Mutating a nanobody against a cyclophilin-like fold protein

The target was a cyclophilin-like fold protein from Gammaproteobacteria: MYNIRITIGDRVVSACLEDSAATRDFMAQLPLNLDLEDYSATEKIAYLPHKLATDGAPSGINPEVGDVTYYAPWGNLALFYRDFGYSSGLVRLGRITGGLEHLGYRGSKLVKIERVPGN

The starting nanobody, numbered sequentially along its chain, was: EVQLVESGGGVVQPGRSLRLSCAASGFTDSNYVLHWVRQAPGKGLEWIGNIMQNGRTNYNPSLKSLVTISRDDSTNTLYLQMNSLRAEDTAIYYCAKAKSFAAGPDDPENFDYWGKGTLVTVSS

Predicted complex (target, then binder):
Amino acid sequence: MYNIRITIGDRVVSACLEDSAATRDFMAQLPLNLDLEDYSATEKIAYLPHKLATDGAPSGINPEVGDVTYYAPWGNLALFYRDFGYSSGLVRLGRITGGLEHLGYRGSKLVKIERVPGN
Amino acid sequence: EVQLVESGGGVVQPGRSLRLSCAASGFTDSNYVLHWVRQAPGKGLEWIGNIMQNGRTNYNPSLKSLVTISRDDSTNTLYLQMNSLRAEDTAIYYCAKAKSFAAGPDDPENFDYWGKGTLVTVSS
Repeated sequence: MYNIRITIGDRVVSACLEDSAATRDFMAQLPLNLDLEDYSATEKIAYLPHKLATDGAPSGINPEVGDVTYYAPWGNLALFYRDFGYSSGLVRLGRITGGLEHLGYRGSKLVKIERVPGN
Repeated sequence: EVQLVESGGGVVQPGRSLRLSCAASGFTDSNYVLHWVRQAPGKGLEWIGNIMQNGRTNYNPSLKSLVTISRDDSTNTLYLQMNSLRAEDTAIYYCAKAKSFAAGPDDPENFDYWGKGTLVTVSS
């Protein structure tokens, strides 16, 4: 289990990530400052600087509201604030645990993603 | 209204190069992903590749060495450069917009806008 926070201006989105090859690679890249952009009013996306290993992941998933995901074919982080249909190559990293409402903005914002400090 | 207009198709000899264009207009969202997809006679759709807003390209691994995708933001135009063309490259070439960043290229239902296509015939 890994805890992260996504800081958007003075707002914070919290998430809990499961332990997998993809999440370990993701955590190794933190902290990150990324443009978090809206796509089709379904998800926020950000391009990761390095692709994640997806060993052991299912071939795809149906994303749900609150999912923190990685789309392997394009190498991007995707945070869903609406459900979407089955997506081959989509890997669930974890779930948003707080502040989901802060993803309601339009357009693109620079965000900081970091590991939650502590013991 | 959203429009995608492909051009540059025609009859070419094997071994030649060809550049296709897709002029995009009418999008209300500033962030959208365009793909090149082709359909050879009697075959299903074959995804070629895309280009992201940040310029990152993704290609079908079987075609990666043969094609290059680029974009001109000043004219809102997507390009497909094809080299060393062969008869098997004969197809209708389409430009299409993905519904989601997580919408894979393997299902035509994952695209909400399509151009009419441009025919490329590779013939000796």

All structures and effects on binding described here were computed, not measured.

The first design carried R56H in CDR2, and modeling suggested that the binder retained about the same affinity. The starting nanobody could not be placed reliably on the target, and the new histidine found no stable partner. The start remained the running best.

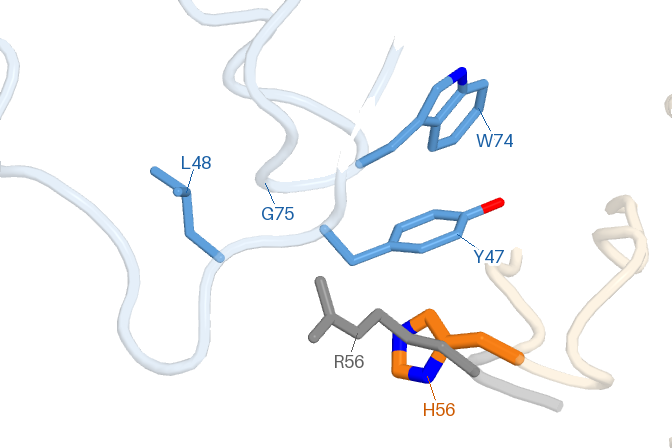
R56H near target Tyr47, Leu48, Trp74 and Gly75, with the old side chain in gray, the new one in orange and target residues in blue. Each close-up shows one of several predicted models, with close polar atoms joined by dashes; the discussion ignores those that don't recur across predictions.

Pairing S100Y with P105E in CDR3 was predicted to be unfavorable. With no dependable binding mode before or after, contacts could not explain the loss or assign it to either mutation. Both were dropped.

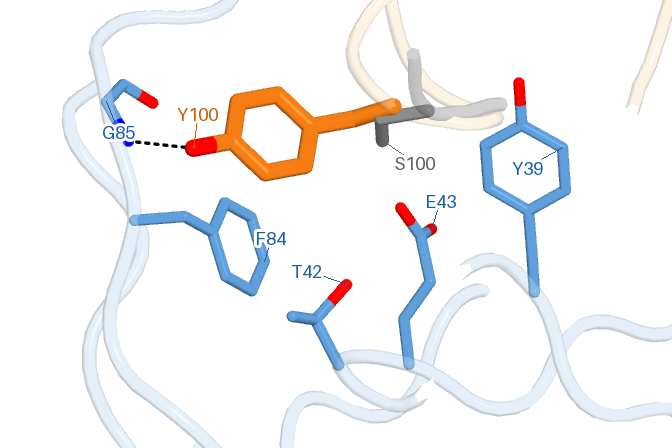
S100Y with target Tyr39, Thr42, Glu43, Phe84 and Gly85.

The G104L variant, also in CDR3, was expected to bind about as tightly as the running best. Its placement on the target stayed uncertain, so it said little about the room around this position. Gly104 was retained.

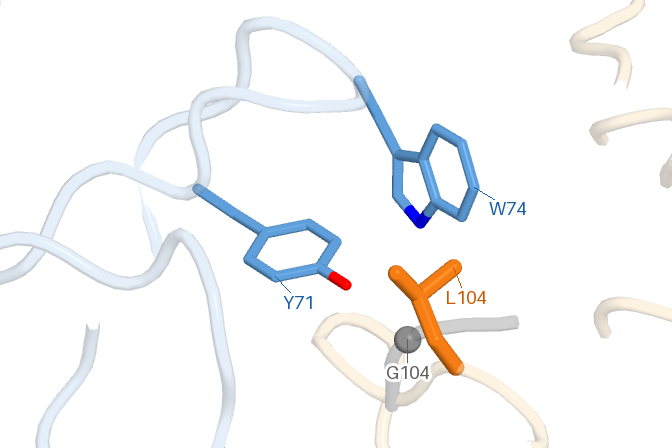
G104L beside target Tyr71 and Trp74.

With N58H in CDR2, modeling suggested that the binder gained affinity. A defined binding mode emerged, with His58 lying against target Trp74. An imidazole offers a flat surface to an indole ring, which may have helped settle this early complex. The design became the running best.

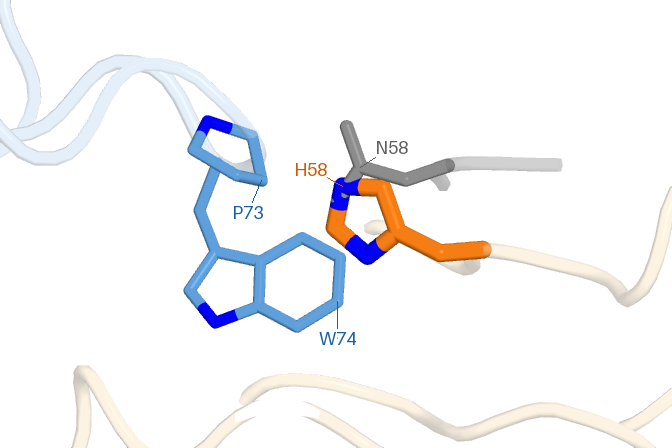
N58H beside target Pro73 and Trp74.

V33L in CDR1 was computed to be strongly favorable. Valine had rested against target Tyr39 and hydrogen bonded to it through the backbone. Leucine preserved both interactions and also reached target Trp74, so its extra carbon probably let one hydrophobic side chain bridge the two aromatic rings. It was carried forward with His58.

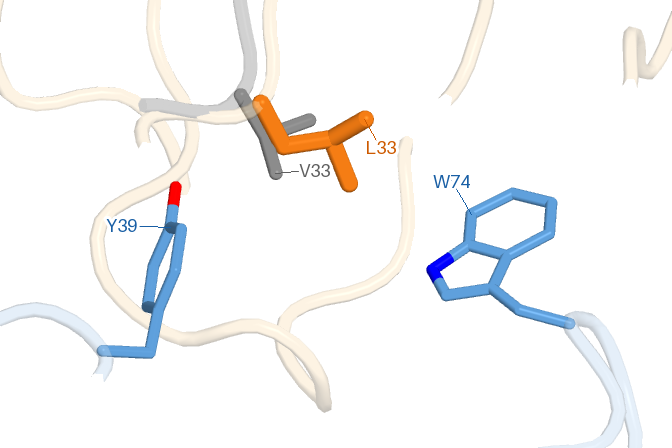
V33L with target Tyr39 and Trp74.

The M52L variant, in CDR2, was expected to bind more tightly than the running best. Leucine touched target Tyr47 and Trp74, just as methionine had, and may have filled that space with less flexibility to lose. CDR3 also adjusted: binder Ala102 gained a backbone hydrogen bond to target Glu43, while binder Lys99 lost one to target Ser40. The contacts did not single out a cause, and Leu52 was kept.

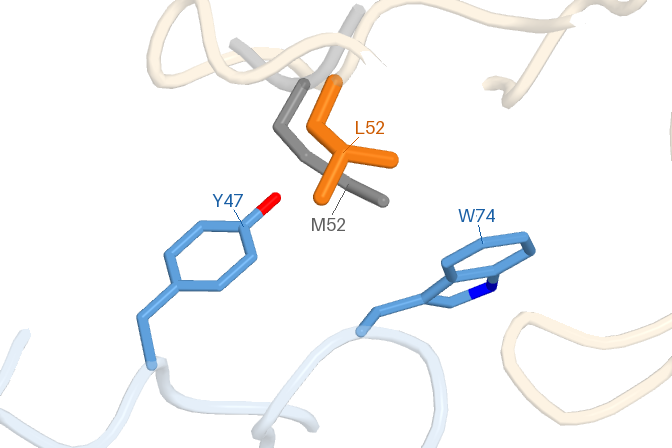
M52L with target Tyr47 and Trp74.

When N54I in CDR2 and K99G in CDR3 were made together, modeling indicated a gain in affinity. Ile54 met target Tyr47 as asparagine had, but with a more hydrophobic surface. Gly99 gave up the lysine's contact with target Phe84 and restored the backbone hydrogen bond to target Ser40.

The effects spread further. Binder Asn50 came against target Trp74, binder Arg56 hydrogen bonded to that tryptophan's backbone, and the backbone of binder Ala102 switched partners from target Glu43 to Tyr71. Binder Ala103 lost contact with target Phe84, and binder Asp29 no longer sat near the like charge of target Asp38. Neither mutation could be credited alone from this design, and both entered the running best.

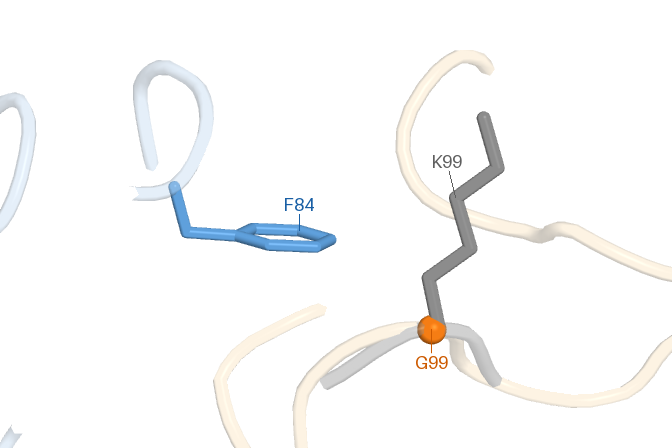
K99G beside target Phe84.

P105T in CDR3 was predicted to be strongly unfavorable. Proline had lain against target Trp74, and with threonine the nanobody no longer docked convincingly. The proline ring probably supplied both a nonpolar face for the indole and a restraint on the loop's shape. Pro105 stayed.

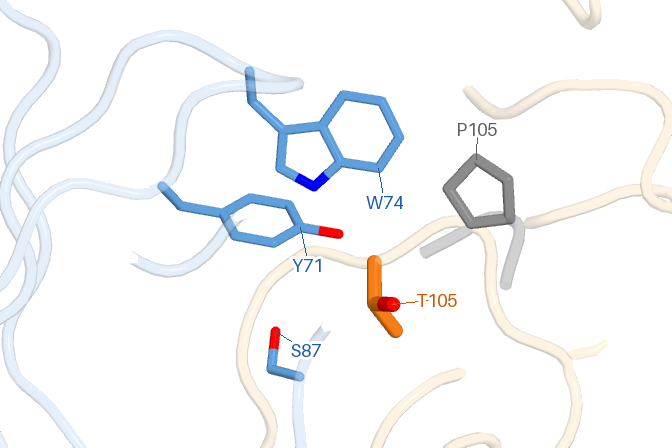
P105T, overlaid on the earlier design's pose, with target Tyr71, Trp74 and Ser87.

The N110M variant, further along CDR3, was expected to bind far more weakly than the running best. Asparagine had contacted target Phe84 and hydrogen bonded to the backbone of target Tyr86, whereas methionine, lacking the amide, made no lasting contact. CDR1 suffered too: Asn31 lost its hydrogen bond to target Glu37 and its packing against target Tyr39, and Leu33 lost its backbone bond to that tyrosine. Asn110 thus seemed to help seat the whole nanobody, and it was retained.

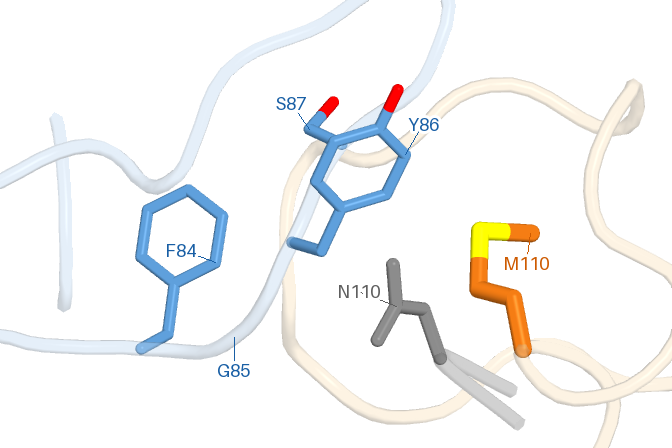
N110M with target Phe84, Gly85, Tyr86 and Ser87.

On the reversion H58N, modeling suggested that affinity was essentially unchanged. By now His58 both touched target Trp74 and hydrogen bonded to the backbone of target Pro73. Asparagine kept only the tryptophan contact, and binder Asp29 again approached target Asp38. The histidine's earlier advantage apparently mattered less once other residues held the interface together. The running best kept His58.

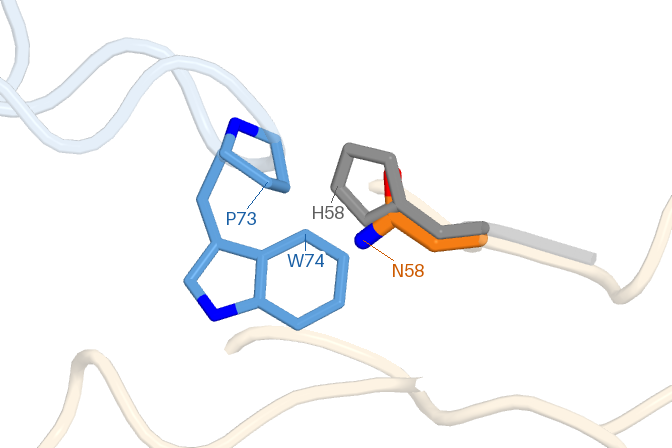
H58N beside target Pro73 and Trp74.

I54S in CDR2 was computed to be unfavorable. The small, polar serine did not maintain isoleucine's contact with target Tyr47, and binder Leu33 and Arg56 both lost their hold on target Trp74. New packing between binder Asp107 and target Ser88 evidently did not compensate. Position 54 appeared to need enough bulk to reach the tyrosine, and Ile54 stayed.

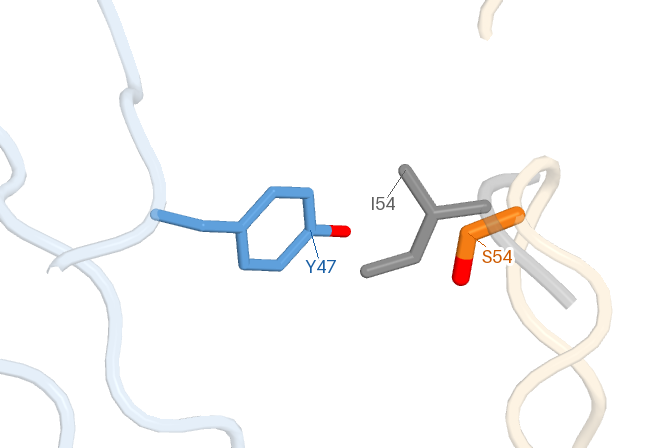
I54S beside target Tyr47.

The G104A variant was expected to bind more weakly than the running best. Glycine had made a backbone hydrogen bond to target Tyr71, while alanine only grazed target Tyr71, Ser87 and Ser88. Binder Ala102 swung its backbone bond from target Tyr71 back to Glu43, and binder Asp107 lost its packing against target Ser87 and its bond to the Ser88 backbone. Binder Ala103 regained target Phe84, but binder Asp29 drew near target Asp38. Even a methyl group seemed enough to displace this stretch of CDR3, and the mutation was dropped.

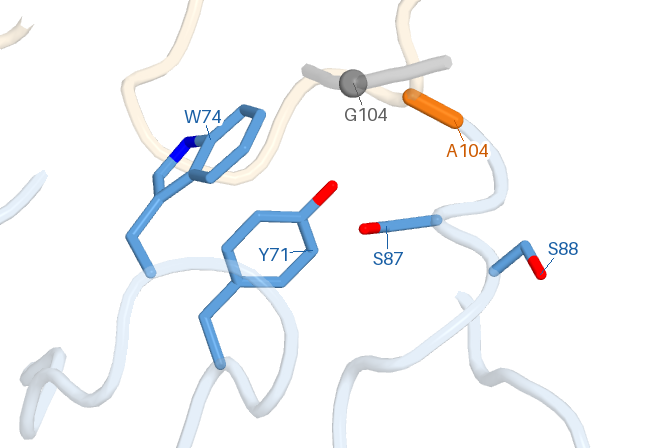
G104A with target Tyr71, Trp74, Ser87 and Ser88.

With K97Q at the base of CDR3, modeling pointed to a large loss of affinity. Lysine had hydrogen bonded to target Ser40, and the glutamine variant had no well-defined binding mode. Glutamine can also donate hydrogen bonds, so lysine's reach or charge may have been what counted. Lys97 was retained.

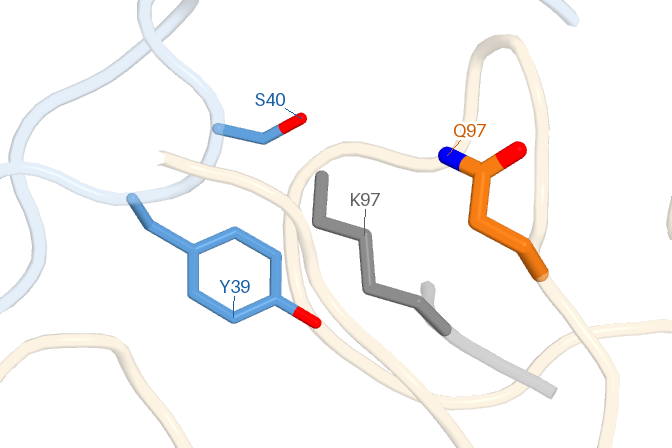
K97Q with target Tyr39 and Ser40.

Combining L33F in CDR1 with G99F in CDR3 was predicted to be strongly unfavorable. Phe33 still touched target Tyr39 and Trp74 but lost the backbone hydrogen bond to the tyrosine. Phe99 kept its backbone bond to target Ser40 and added contact with target Phe84. Meanwhile, binder Asn31 let go of target Glu37, and binder Ala102 traded target Tyr71 for Glu43. The added bulk may have pushed polar partners out of alignment, though the two mutations' shares could not be separated. Neither was kept.

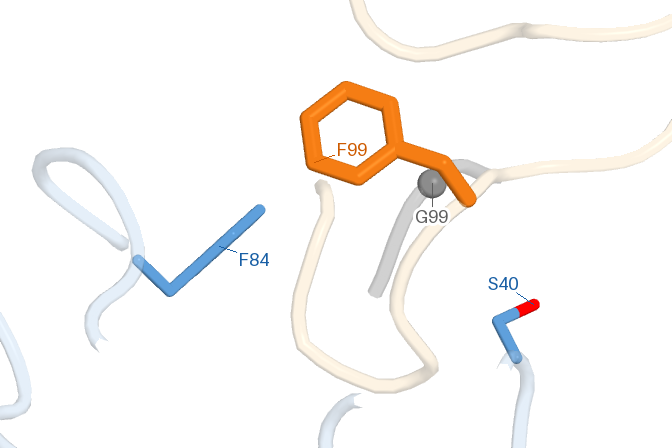
G99F with target Ser40 and Phe84.

The G104W variant was expected to bind far more weakly than the running best. Where glycine had bonded through its backbone to target Tyr71, tryptophan left no reliable complex and was discarded. Together with the alanine result, this suggested a site with little room for a side chain. Leucine had probably looked harmless there only because no settled interface yet existed to disrupt.

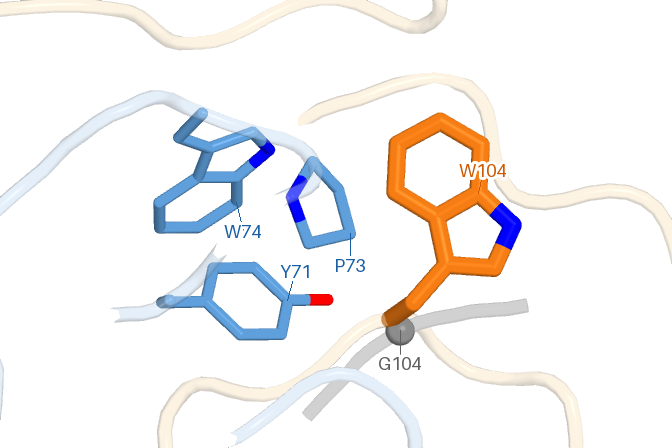
G104W with target Tyr71, Pro73 and Trp74.

The best design overall carried V33L, M52L, N54I, N58H and K99G. It had a confidently modeled interface and was predicted to bind far better than the start.

Its sequence was: EVQLVESGGGVVQPGRSLRLSCAASGFTDSNYLLHWVRQAPGKGLEWIGNILQIGRTHYNPSLKSLVTISRDDSTNTLYLQMNSLRAEDTAIYYCAKAGSFAAGPDDPENFDYWGKGTLVTVSS

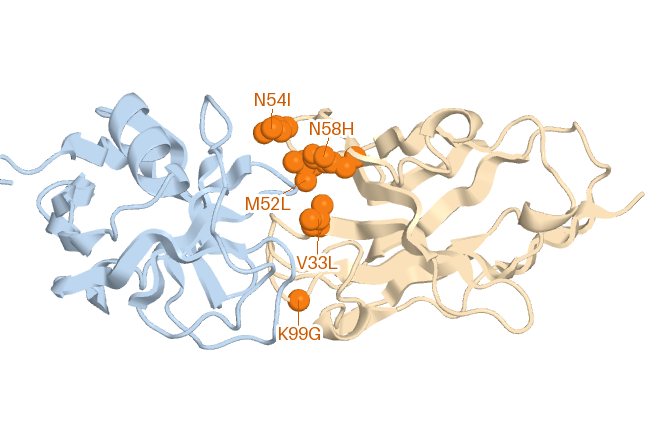
The whole final complex, with the target in pale blue, the binder in pale orange and side chains that differ from the start as orange spheres.

Taken together, the predictions favored a binder that surrounded target Trp74 and covered the nearby Tyr39 and Tyr47. Medium-sized aliphatic side chains suited this aromatic patch: leucine at binder positions 33 and 52, and isoleucine rather than serine at 54. Binder Pro105 appeared important against the tryptophan, while position 58 accepted histidine or asparagine once the interface was established. Binder Phe101 touched all three target rings, and binder His35, Trp47 and Asn50 also lined the tryptophan, although none of these was varied.

Around that core, the predictions favored preserving hydrogen bonds: binder Lys97 to target Ser40, binder Asn110 to the backbone of target Tyr86, binder Asn31 to target Glu37, and the backbones of binder Leu33, Gly99 and Gly104 to target Tyr39, Ser40 and Tyr71, respectively. They argued against adding a side chain at binder position 104, against glutamine at 97, threonine at 105 or methionine at 110, and against phenylalanines at 33 and 99 together. Added hydrophobic bulk tended to pay only where this polar network survived.